Substitutions at a nanobody's interface with an HPt domain

Our target is an HPt domain-containing protein from an unclassified Christiangramia: MLKSPNLDYIKQLSGGDKDFERKIITIIKKELPVEIQSYKKNISAREFEKAAENIHKIKHKIGIFQMEEAYKLAIDYEEALREKEDRYKEKFEIYLGQLKSFVESCEI

Our starting nanobody, numbered sequentially rather than by an antibody scheme, is: EVQLVESGGGLVQAGGSLRLSCVASGIIDESSLKAWYRQPPGNERDWVATIEGGETSYADSVKGRFTVSRDNAKNTLYLQMNSLEPEDTATYYCWDFSDQIWGQGTLVTVSS

Predicted starting complex, target first:
């Protein structure tokens, strides 16, 4: 089932504790911009192994927000990058924009 | 790649104590938010405690009885459980935020 990014998993992890939810969101707001910037630098320089490491970390954030189709693609993209192929780049970056926008919209 | 393995569970009488350990294999972010959860029989997994750096937080049901701590040299997260009650009976899991990974669990049974 295709779902928009959401906070349902984070709410499940927190058991309803709002401070815990805010802590998770705060960490993601700090980490994601750095990871995106690093990814863009590495992919443009064709540093595919480093880009794969970036995707690995970003994929976990994709999963936290239950972006199921994006998560499946991120697995494939990470593997392709470790094989020095950048297939899936265009589609992945569309999802990355969606993730970035969602995280920016989250209130703390 | 990274695995978390819990240990230290077992059978203990009410009022007793246990210390659980969670050992990470592989490279793990030492500063990452880490947590203990528990799943009572037939119930959902509940948050128990968190640690990030030196800051800790606890669910109301365990405050004052449980203490989470970390030994970075051993890549080990601990949960000291004191004044155990039958309601504490559960499978206990550790969790790491950065790698989004769960351990396999260790069973704690608290008898009356």
């Amino acid at each position: 089932m295709l779902k928009s990014p959401n906070l349902d998993y984070i709410k499940q992890l927190s058991g309803g504790d709002k401070d815990f939810e805010r802590k998770i969101i705060t960490i993601i707001k700090k980490e994601l911009p750095v990871e995106i910037q690093s990814y863009k630098k590495n992919i443009s320089a064709r540093e595919f192994e480093k880009a794969a490491e970036n995707i690995h970390k970003i994929k976990h954030k994709i999963g936290i927000f239950q972006m199921e189709e994006a998560y499946k693609l991120a697995i494939d993209y990470e593997e392709a990058l470790r094989e020095k192929e950048d297939r899936y780049k265009e589609k992945f970056e569309i999802y990355l924009g969606q993730l970035k926008s969602f995280v920016e919209s989250c209130e703390i | 790649e990274v695995q978390l393995v819990e240990s230290g569970g077992g059978l203990v009488q009410a009022g007793g104590s246990l210390r659980l350990s969670c050992v990470a294999s592989g490279i793990i972010d030492e500063s990452s938010l880490k947590a203990w959860y528990r799943q009572p029989p037939g119930n959902e997994r509940d948050w128990v405690a968190t640690i990030e750096g030196g800051e800790t937080s606890y669910a109301d049901s365990v405050k004052g009885r449980f203490t989470v701590s970390r030994d970075n040299a051993k890549n080990t997260l601990y949960l000291q459980m004191n004044s155990l009650e039958p309601e504490d009976t559960a499978t206990y899991y550790c969790w790491d935020f950065s790698d989004q990974i769960w351990g396999q669990g260790t069973l704690v049974t608290v008898s009356s």

Every structure and binding effect here is computed, not measured.

We begin with L33D + Q100W. The binder's Leu33, in CDR1, rests against the target's Phe20, Lys23, Ile24 and Ile27, and Gln100, in CDR3, lies against target His60 and Ile64. Here's my read on the pair: probably a large loss in predicted affinity. The model finds no reliable placement. A charge among greasy side chains could be costly, as could the bulky tryptophan, but this candidate can't separate the two.

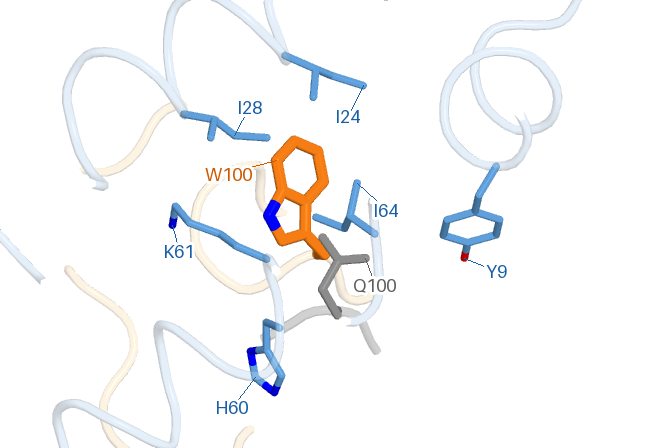
Q100W, with the old side chain gray, the new one orange, and target residues including His60 and Ile64 blue. Dashes in these pictures mark polar contacts in a single prediction; some don't hold up in repeat predictions, and the text doesn't count them.

From the starting design again, we take E52Q. Glu52, in CDR2, forms a salt bridge with target Lys23. Per the model, this substitution probably leaves recognition of the target intact. The neutral glutamine gives up the bridge and only grazes target Ile27 and Glu31. Perhaps the bridge is dispensable while the binder's Glu55 can pair with the same lysine. With no gain, we keep Glu52.

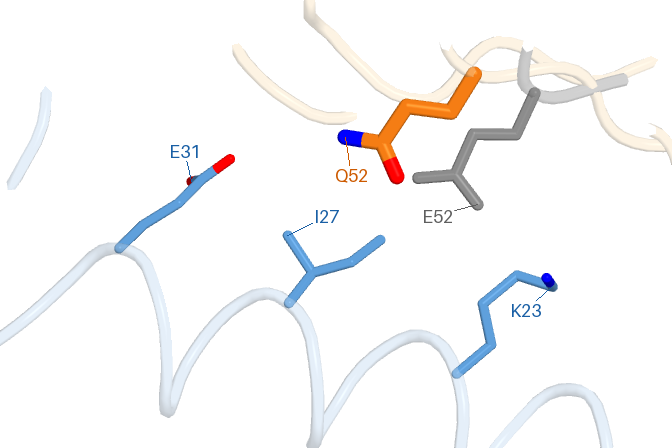
E52Q beside target Lys23, Ile27 and Glu31.

Next is L33I, which puts an isomer in place of the leucine touching target Phe20, Lys23, Ile24 and Ile27. For L33I, predicted binding is lower. Isoleucine keeps the other contacts but loses Phe20. It branches closer to the backbone, so I infer that shape matters here as well as greasiness.

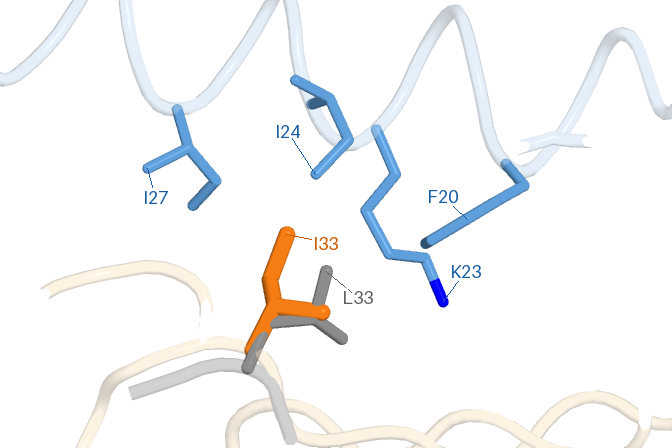
L33I among target Phe20, Lys23, Ile24 and Ile27.

L33S makes the same leucine, on that largely hydrophobic stretch of target helix, small and polar. The predicted interface is likely far worse than that of the working design. No trustworthy bound arrangement emerges, but serine is presumably too short and too polar to cover the surface that leucine covers.

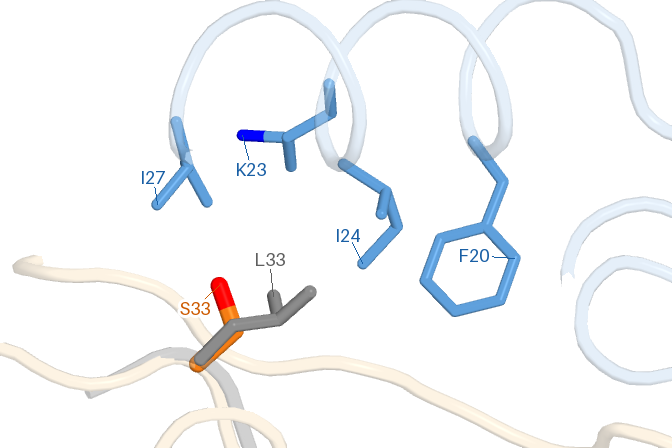
L33S laid onto the earlier design's pose, with target Phe20, Lys23, Ile24 and Ile27.

Now consider Q100F, an aromatic ring in place of the glutamine that leans on target His60 and Ile64. My guess, from the prediction, is that it weakens binding. The model can't place this binder with confidence. A rigid ring may fit poorly where a slender, flexible amide lies comfortably.

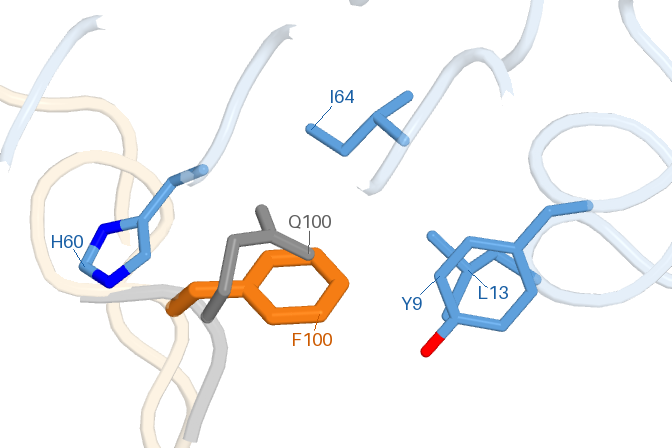
Q100F with target Tyr9, Leu13, His60 and Ile64.

E52I + F97G changes two loops. Glu52 pairs with target Lys23, while Phe97, in CDR3, nestles among target Ile24, Ile27, Ile28 and Ile64. On a quick pass, the pair seems to hurt predicted binding, and its contacts are uncertain. I suspect the glycine, which leaves no side chain to cover those isoleucines, although neither substitution is tested alone.

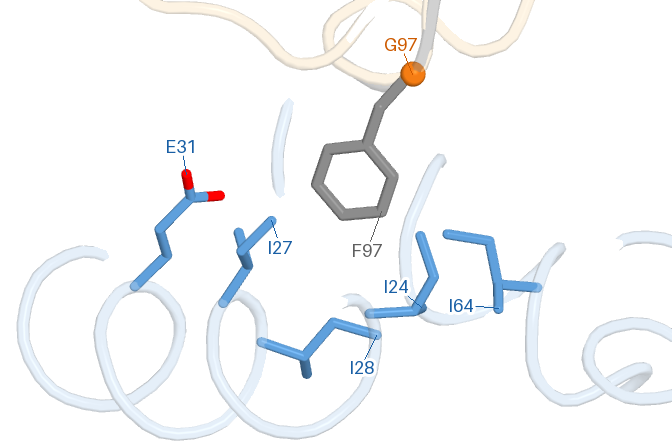
F97G laid onto the earlier design's pose, with target Ile24, Ile27, Ile28 and Ile64.

In L33T + F97W, the leucine beside target Phe20 and Ile27 becomes a threonine, and the ring in the target's isoleucine cluster grows. My read is a probable large loss in modelled affinity. There is no dependable complex to inspect. Threonine is polar like serine and branched like isoleucine, so trouble at binder position 33 is plausible, but we can't judge the tryptophan from this pair.

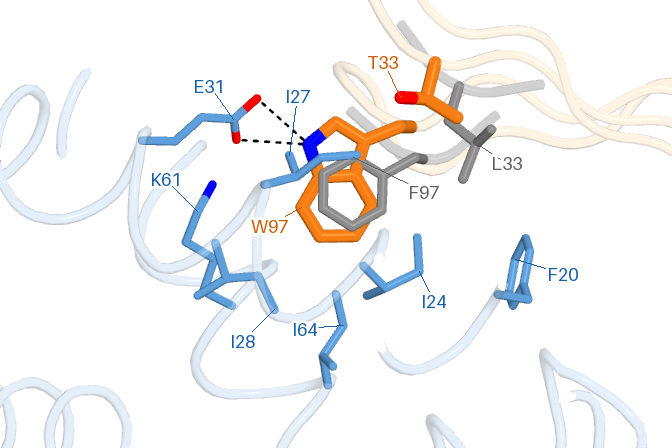
L33T + F97W with target Phe20, Ile24, Ile27, Ile28 and Ile64.

With S98D we turn to a CDR3 serine that only brushes target His60. Per the model, recognition of the target is probably unchanged. Asp98 makes a backbone hydrogen bond with that histidine, but it also brings its negative charge close to target Glu31. The two effects may cancel, and we keep the serine.

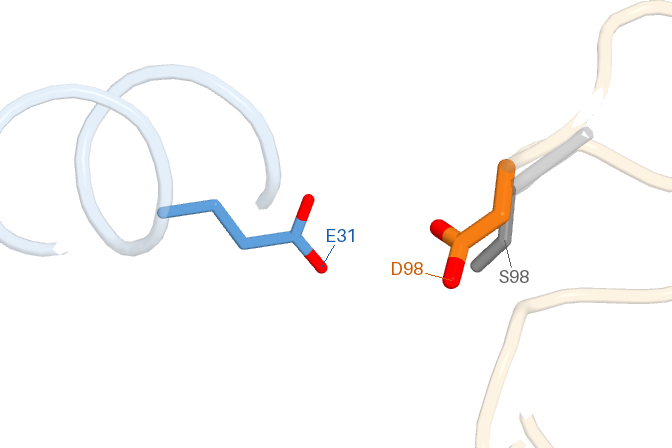
S98D near target Glu31.

L33R + E55A alters two neighbours of target Lys23: Leu33, which also covers the adjacent hydrophobic patch, and Glu55 in CDR2, which forms a salt bridge with the lysine. For this pair, computed binding is much lower. The model settles on no clear arrangement. Adding a positive charge near a lysine while removing a negative one could be unfavorable, on top of losing the leucine's fit.

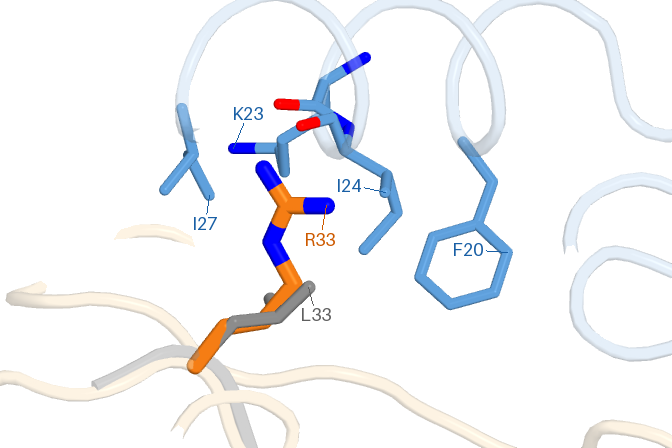
L33R laid onto the earlier design's pose, with target Phe20, Lys23, Ile24 and Ile27.

S98Y + Q100L makes CDR3 more hydrophobic. Ser98 skims target His60, and Gln100 rests on both that histidine and target Ile64. The modelled interface is likely far poorer than the working design's. Without a reliable structure, I can only suggest that the surface around the histidine doesn't welcome extra greasy bulk. Either substitution could be responsible.

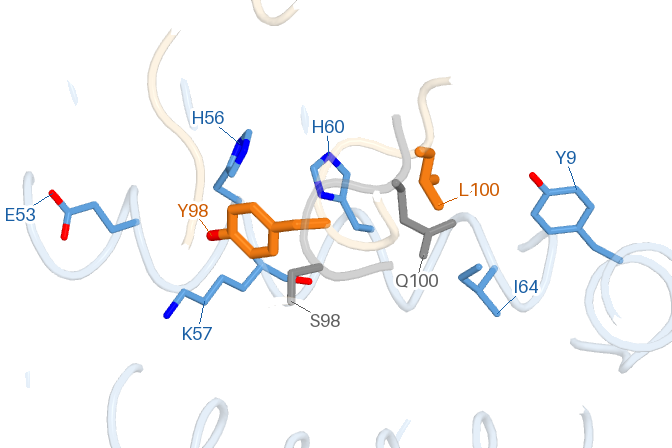
S98Y + Q100L with target His56, Lys57, His60 and Ile64.

Q100Y offers target His60 and Ile64 a ring with a polar tip in place of the glutamine. Going by the model, my guess is that it greatly weakens binding. Again the placement is uncertain. Every candidate with tryptophan, phenylalanine, leucine or tyrosine here has fallen behind, which suggests a preference for a slim polar side chain, though only phenylalanine and tyrosine are tested alone.

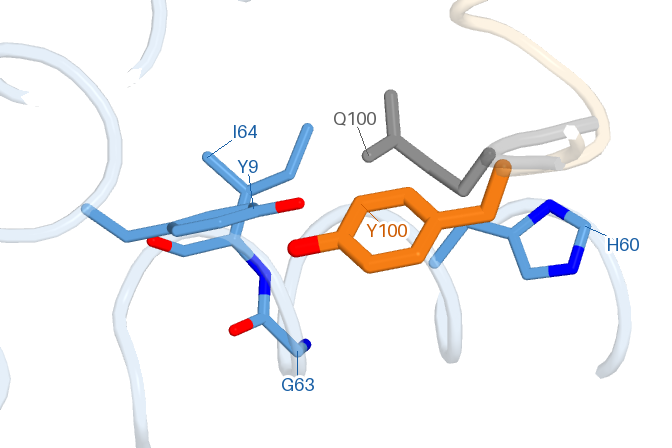
Q100Y with target Tyr9, His60, Gly63 and Ile64.

Still on the starting design, we try F97W + D99E. Phe97 sits in the target's isoleucine cluster, and Asp99, also in CDR3, hardly reaches target His56 and His60. At a quick look, the pair seems to help predicted binding, and it becomes the working design. Trp97 keeps target Ile24, Ile27, Ile28 and Ile64 and adds a hydrogen bond to target Glu31, while Glu99 still only grazes the histidines. The indole, a hydrophobic ring with a hydrogen bond donor, is a tempting explanation, but the gain belongs to the pair.

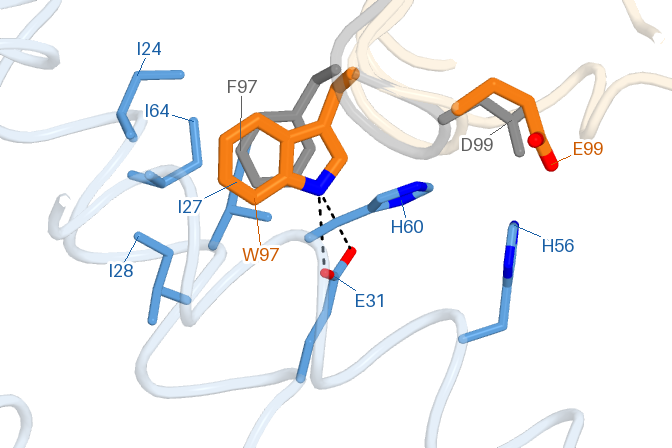
F97W + D99E with target Ile24, Ile27, Ile28, Glu31, His56, His60 and Ile64.

On that background, L33W + E52Y puts aromatic rings in place of the leucine on the target's Phe20 patch and the glutamate paired with target Lys23. Here my read is probably a steep drop in predicted affinity. The binder shifts, with Trp33 now against target Ile64, and Tyr52 touching target Ile27 and hydrogen bonding to target Glu31. Binder Glu99 gains a hydrogen bond to target His56, while framework Trp47 leaves target Asp17. The rings may be too large for the original fit, and the new contacts apparently don't compensate.

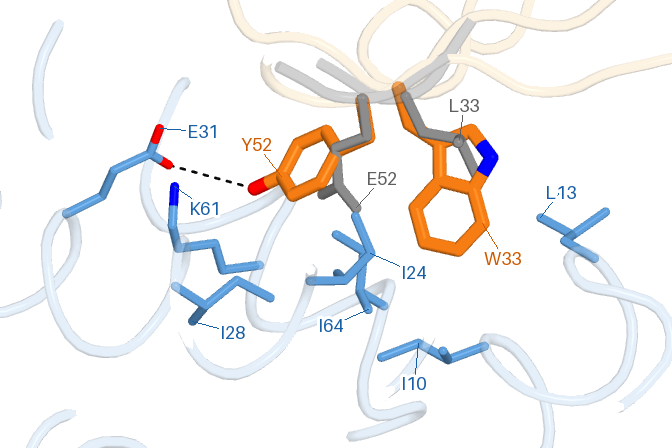
L33W + E52Y, the old binder laid onto the new pose, with target residues including Ile24, Glu31 and Ile64.

Next comes L33P + S98N. Leu33 covers target Phe20, Lys23, Ile24 and Ile27, and in the working design Ser98 has a backbone hydrogen bond with target His60. Per the model, the pair probably impairs recognition severely. No convincing complex appears. Proline could both remove the leucine's packing and distort the backbone, though the asparagine's share is unknown.

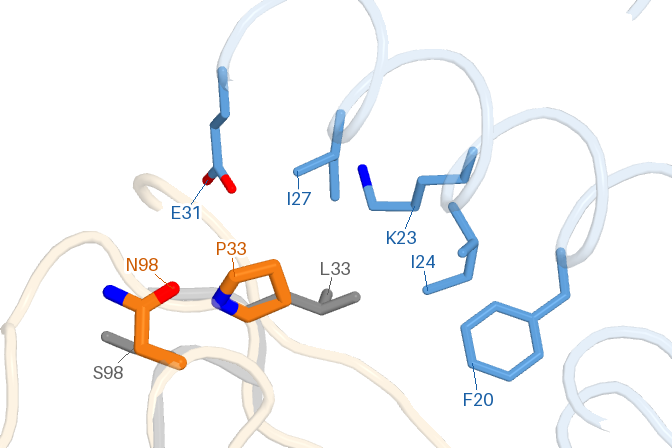
L33P + S98N laid onto the earlier design's pose, with target Phe20, Lys23, Ile27 and Glu31.

L33K + W97Y changes two binder residues that share target Ile24 and Ile27, with Trp97 also bonded to target Glu31. For this candidate, expected binding is far lower, and the contacts can't be read with confidence. Lysine would bring a like charge toward target Lys23, and tyrosine would cover less of the isoleucines. Either or both may contribute.

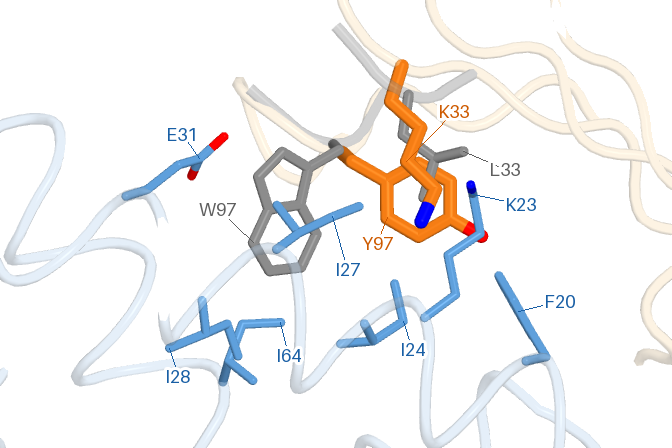
L33K + W97Y laid onto the earlier design's pose, with target Phe20, Lys23, Ile24, Ile27 and Glu31.

Now E55W, which trades one of the CDR2 salt bridges with target Lys23 for a large ring. The predicted interface is likely better than the working design's, so we carry it forward. Trp55 lies against target Asp19, Phe20 and Lys23. Covering this part of the helix may be worth more than a second charge pair, since binder Glu52 is still there for the lysine.

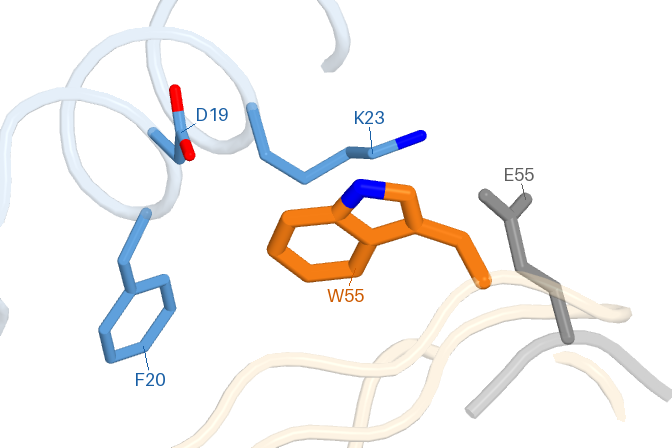
E55W with target Asp19, Phe20 and Lys23.

We stay in CDR2 for T50R + S57L. Thr50 contacts target Phe20, and the binder's Ser57 just brushes target Asp17. My guess from the computation is that the pair strengthens binding, and both join the working design. Arg50 still rests on the phenylalanine, while Leu57 has no steady target contact. New hydrogen bonds appear elsewhere: binder Trp47 to the backbone of target Ser14, binder Trp102 to target Tyr9, and a backbone bond between binder Glu99 and target His60. Meanwhile Trp55 lets go of target Asp19 and Lys23. The interface may be settling differently as a whole, and I can't credit either substitution alone.

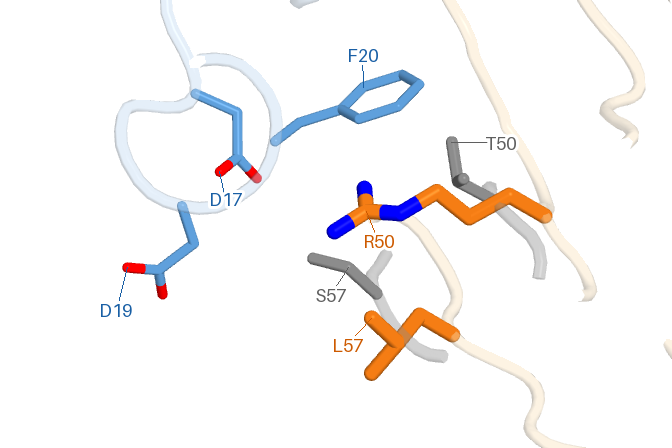
T50R + S57L with target Asp17, Asp19 and Phe20.

E52D shortens the binder's acid that pairs with target Lys23 by a single carbon. On a quick pass, it seems to hurt predicted binding badly. Yet Asp52 keeps the salt bridge and presses against the lysine. Binder Arg50 even gains a salt bridge with target Asp17 and hydrogen bonds to the backbone of target Leu13 and Ser14. Against that, binder Leu33 loses target Ile27, and Trp47 loses its hold on target Ser14. The shorter reach may pull the interface out of line, but the contacts don't really explain so large a drop.

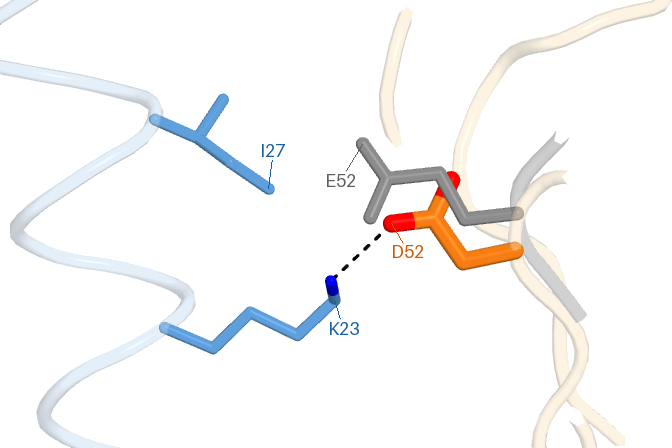
E52D with target Lys23 and Ile27.

W97N + E99S puts smaller, neutral polar residues into CDR3. Trp97 covers the target's isoleucines and bonds to its Glu31, while Glu99 now has a salt bridge with target Lys57 and a backbone hydrogen bond with target His60. My read is probably a large loss in computed affinity. The model offers no firm placement. Giving up both the hydrophobic cover and a charge pair is a likely cause, in unknown proportions.

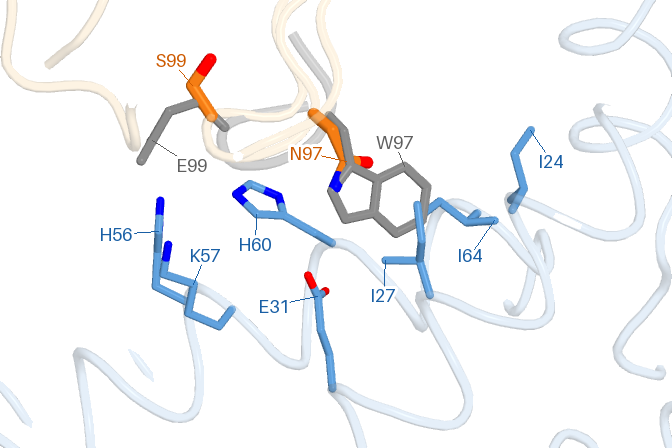
W97N + E99S laid onto the earlier design's pose, with target Ile24, Ile27, Glu31, Lys57 and His60.

The best design overall therefore carries T50R + E55W + S57L + F97W + D99E. It is predicted to bind far better than the start, with a confidently modelled interface, and its sequence is: EVQLVESGGGLVQAGGSLRLSCVASGIIDESSLKAWYRQPPGNERDWVARIEGGWTLYADSVKGRFTVSRDNAKNTLYLQMNSLEPEDTATYYCWDWSEQIWGQGTLVTVSS

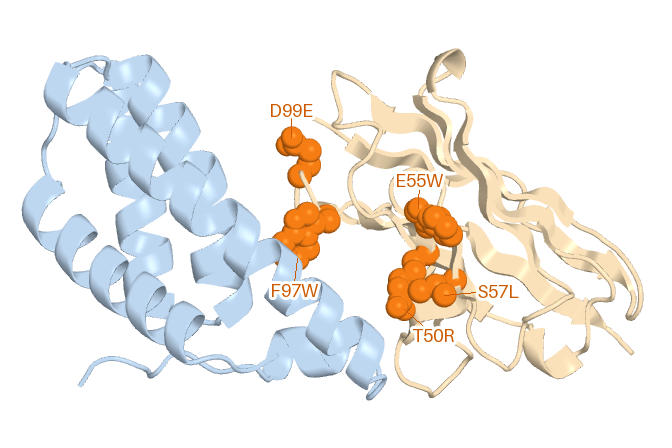
The whole final complex, target pale blue and binder pale orange, with side chains that differ from the start as orange spheres.

So what does this target want? The predictions favor well-fitted hydrophobic cover for its helical face. At binder position 33 that means leucine, against target Phe20 and Ile27. Even isoleucine falls short, and every candidate with a polar, charged, aromatic or proline residue there fares much worse, though most carry a second substitution. At position 97 they favor a large aromatic over target Ile24, Ile27, Ile28 and Ile64. The best version is tryptophan, which also reaches target Glu31, accompanied by Glu99 near target Lys57 and His60.

Around that core, they favor glutamine at binder position 100, tryptophan at 55, and Arg50 together with Leu57, although Trp55 and Leu57 are not among the main final contacts. Position 52 keeps glutamate for target Lys23. Length may matter more than charge there, but glutamine and aspartate were tried on different backgrounds. The binder's framework contributes too, with Tyr37, Trp47, Trp95 and Trp102, never varied here, gathered around target Tyr9, Leu13, Ser14, Asp17 and Phe20.

The predictions argue against replacing the binder's Leu33, shrinking its ring at 97, putting a ring at 100, or shortening Glu52 to aspartate.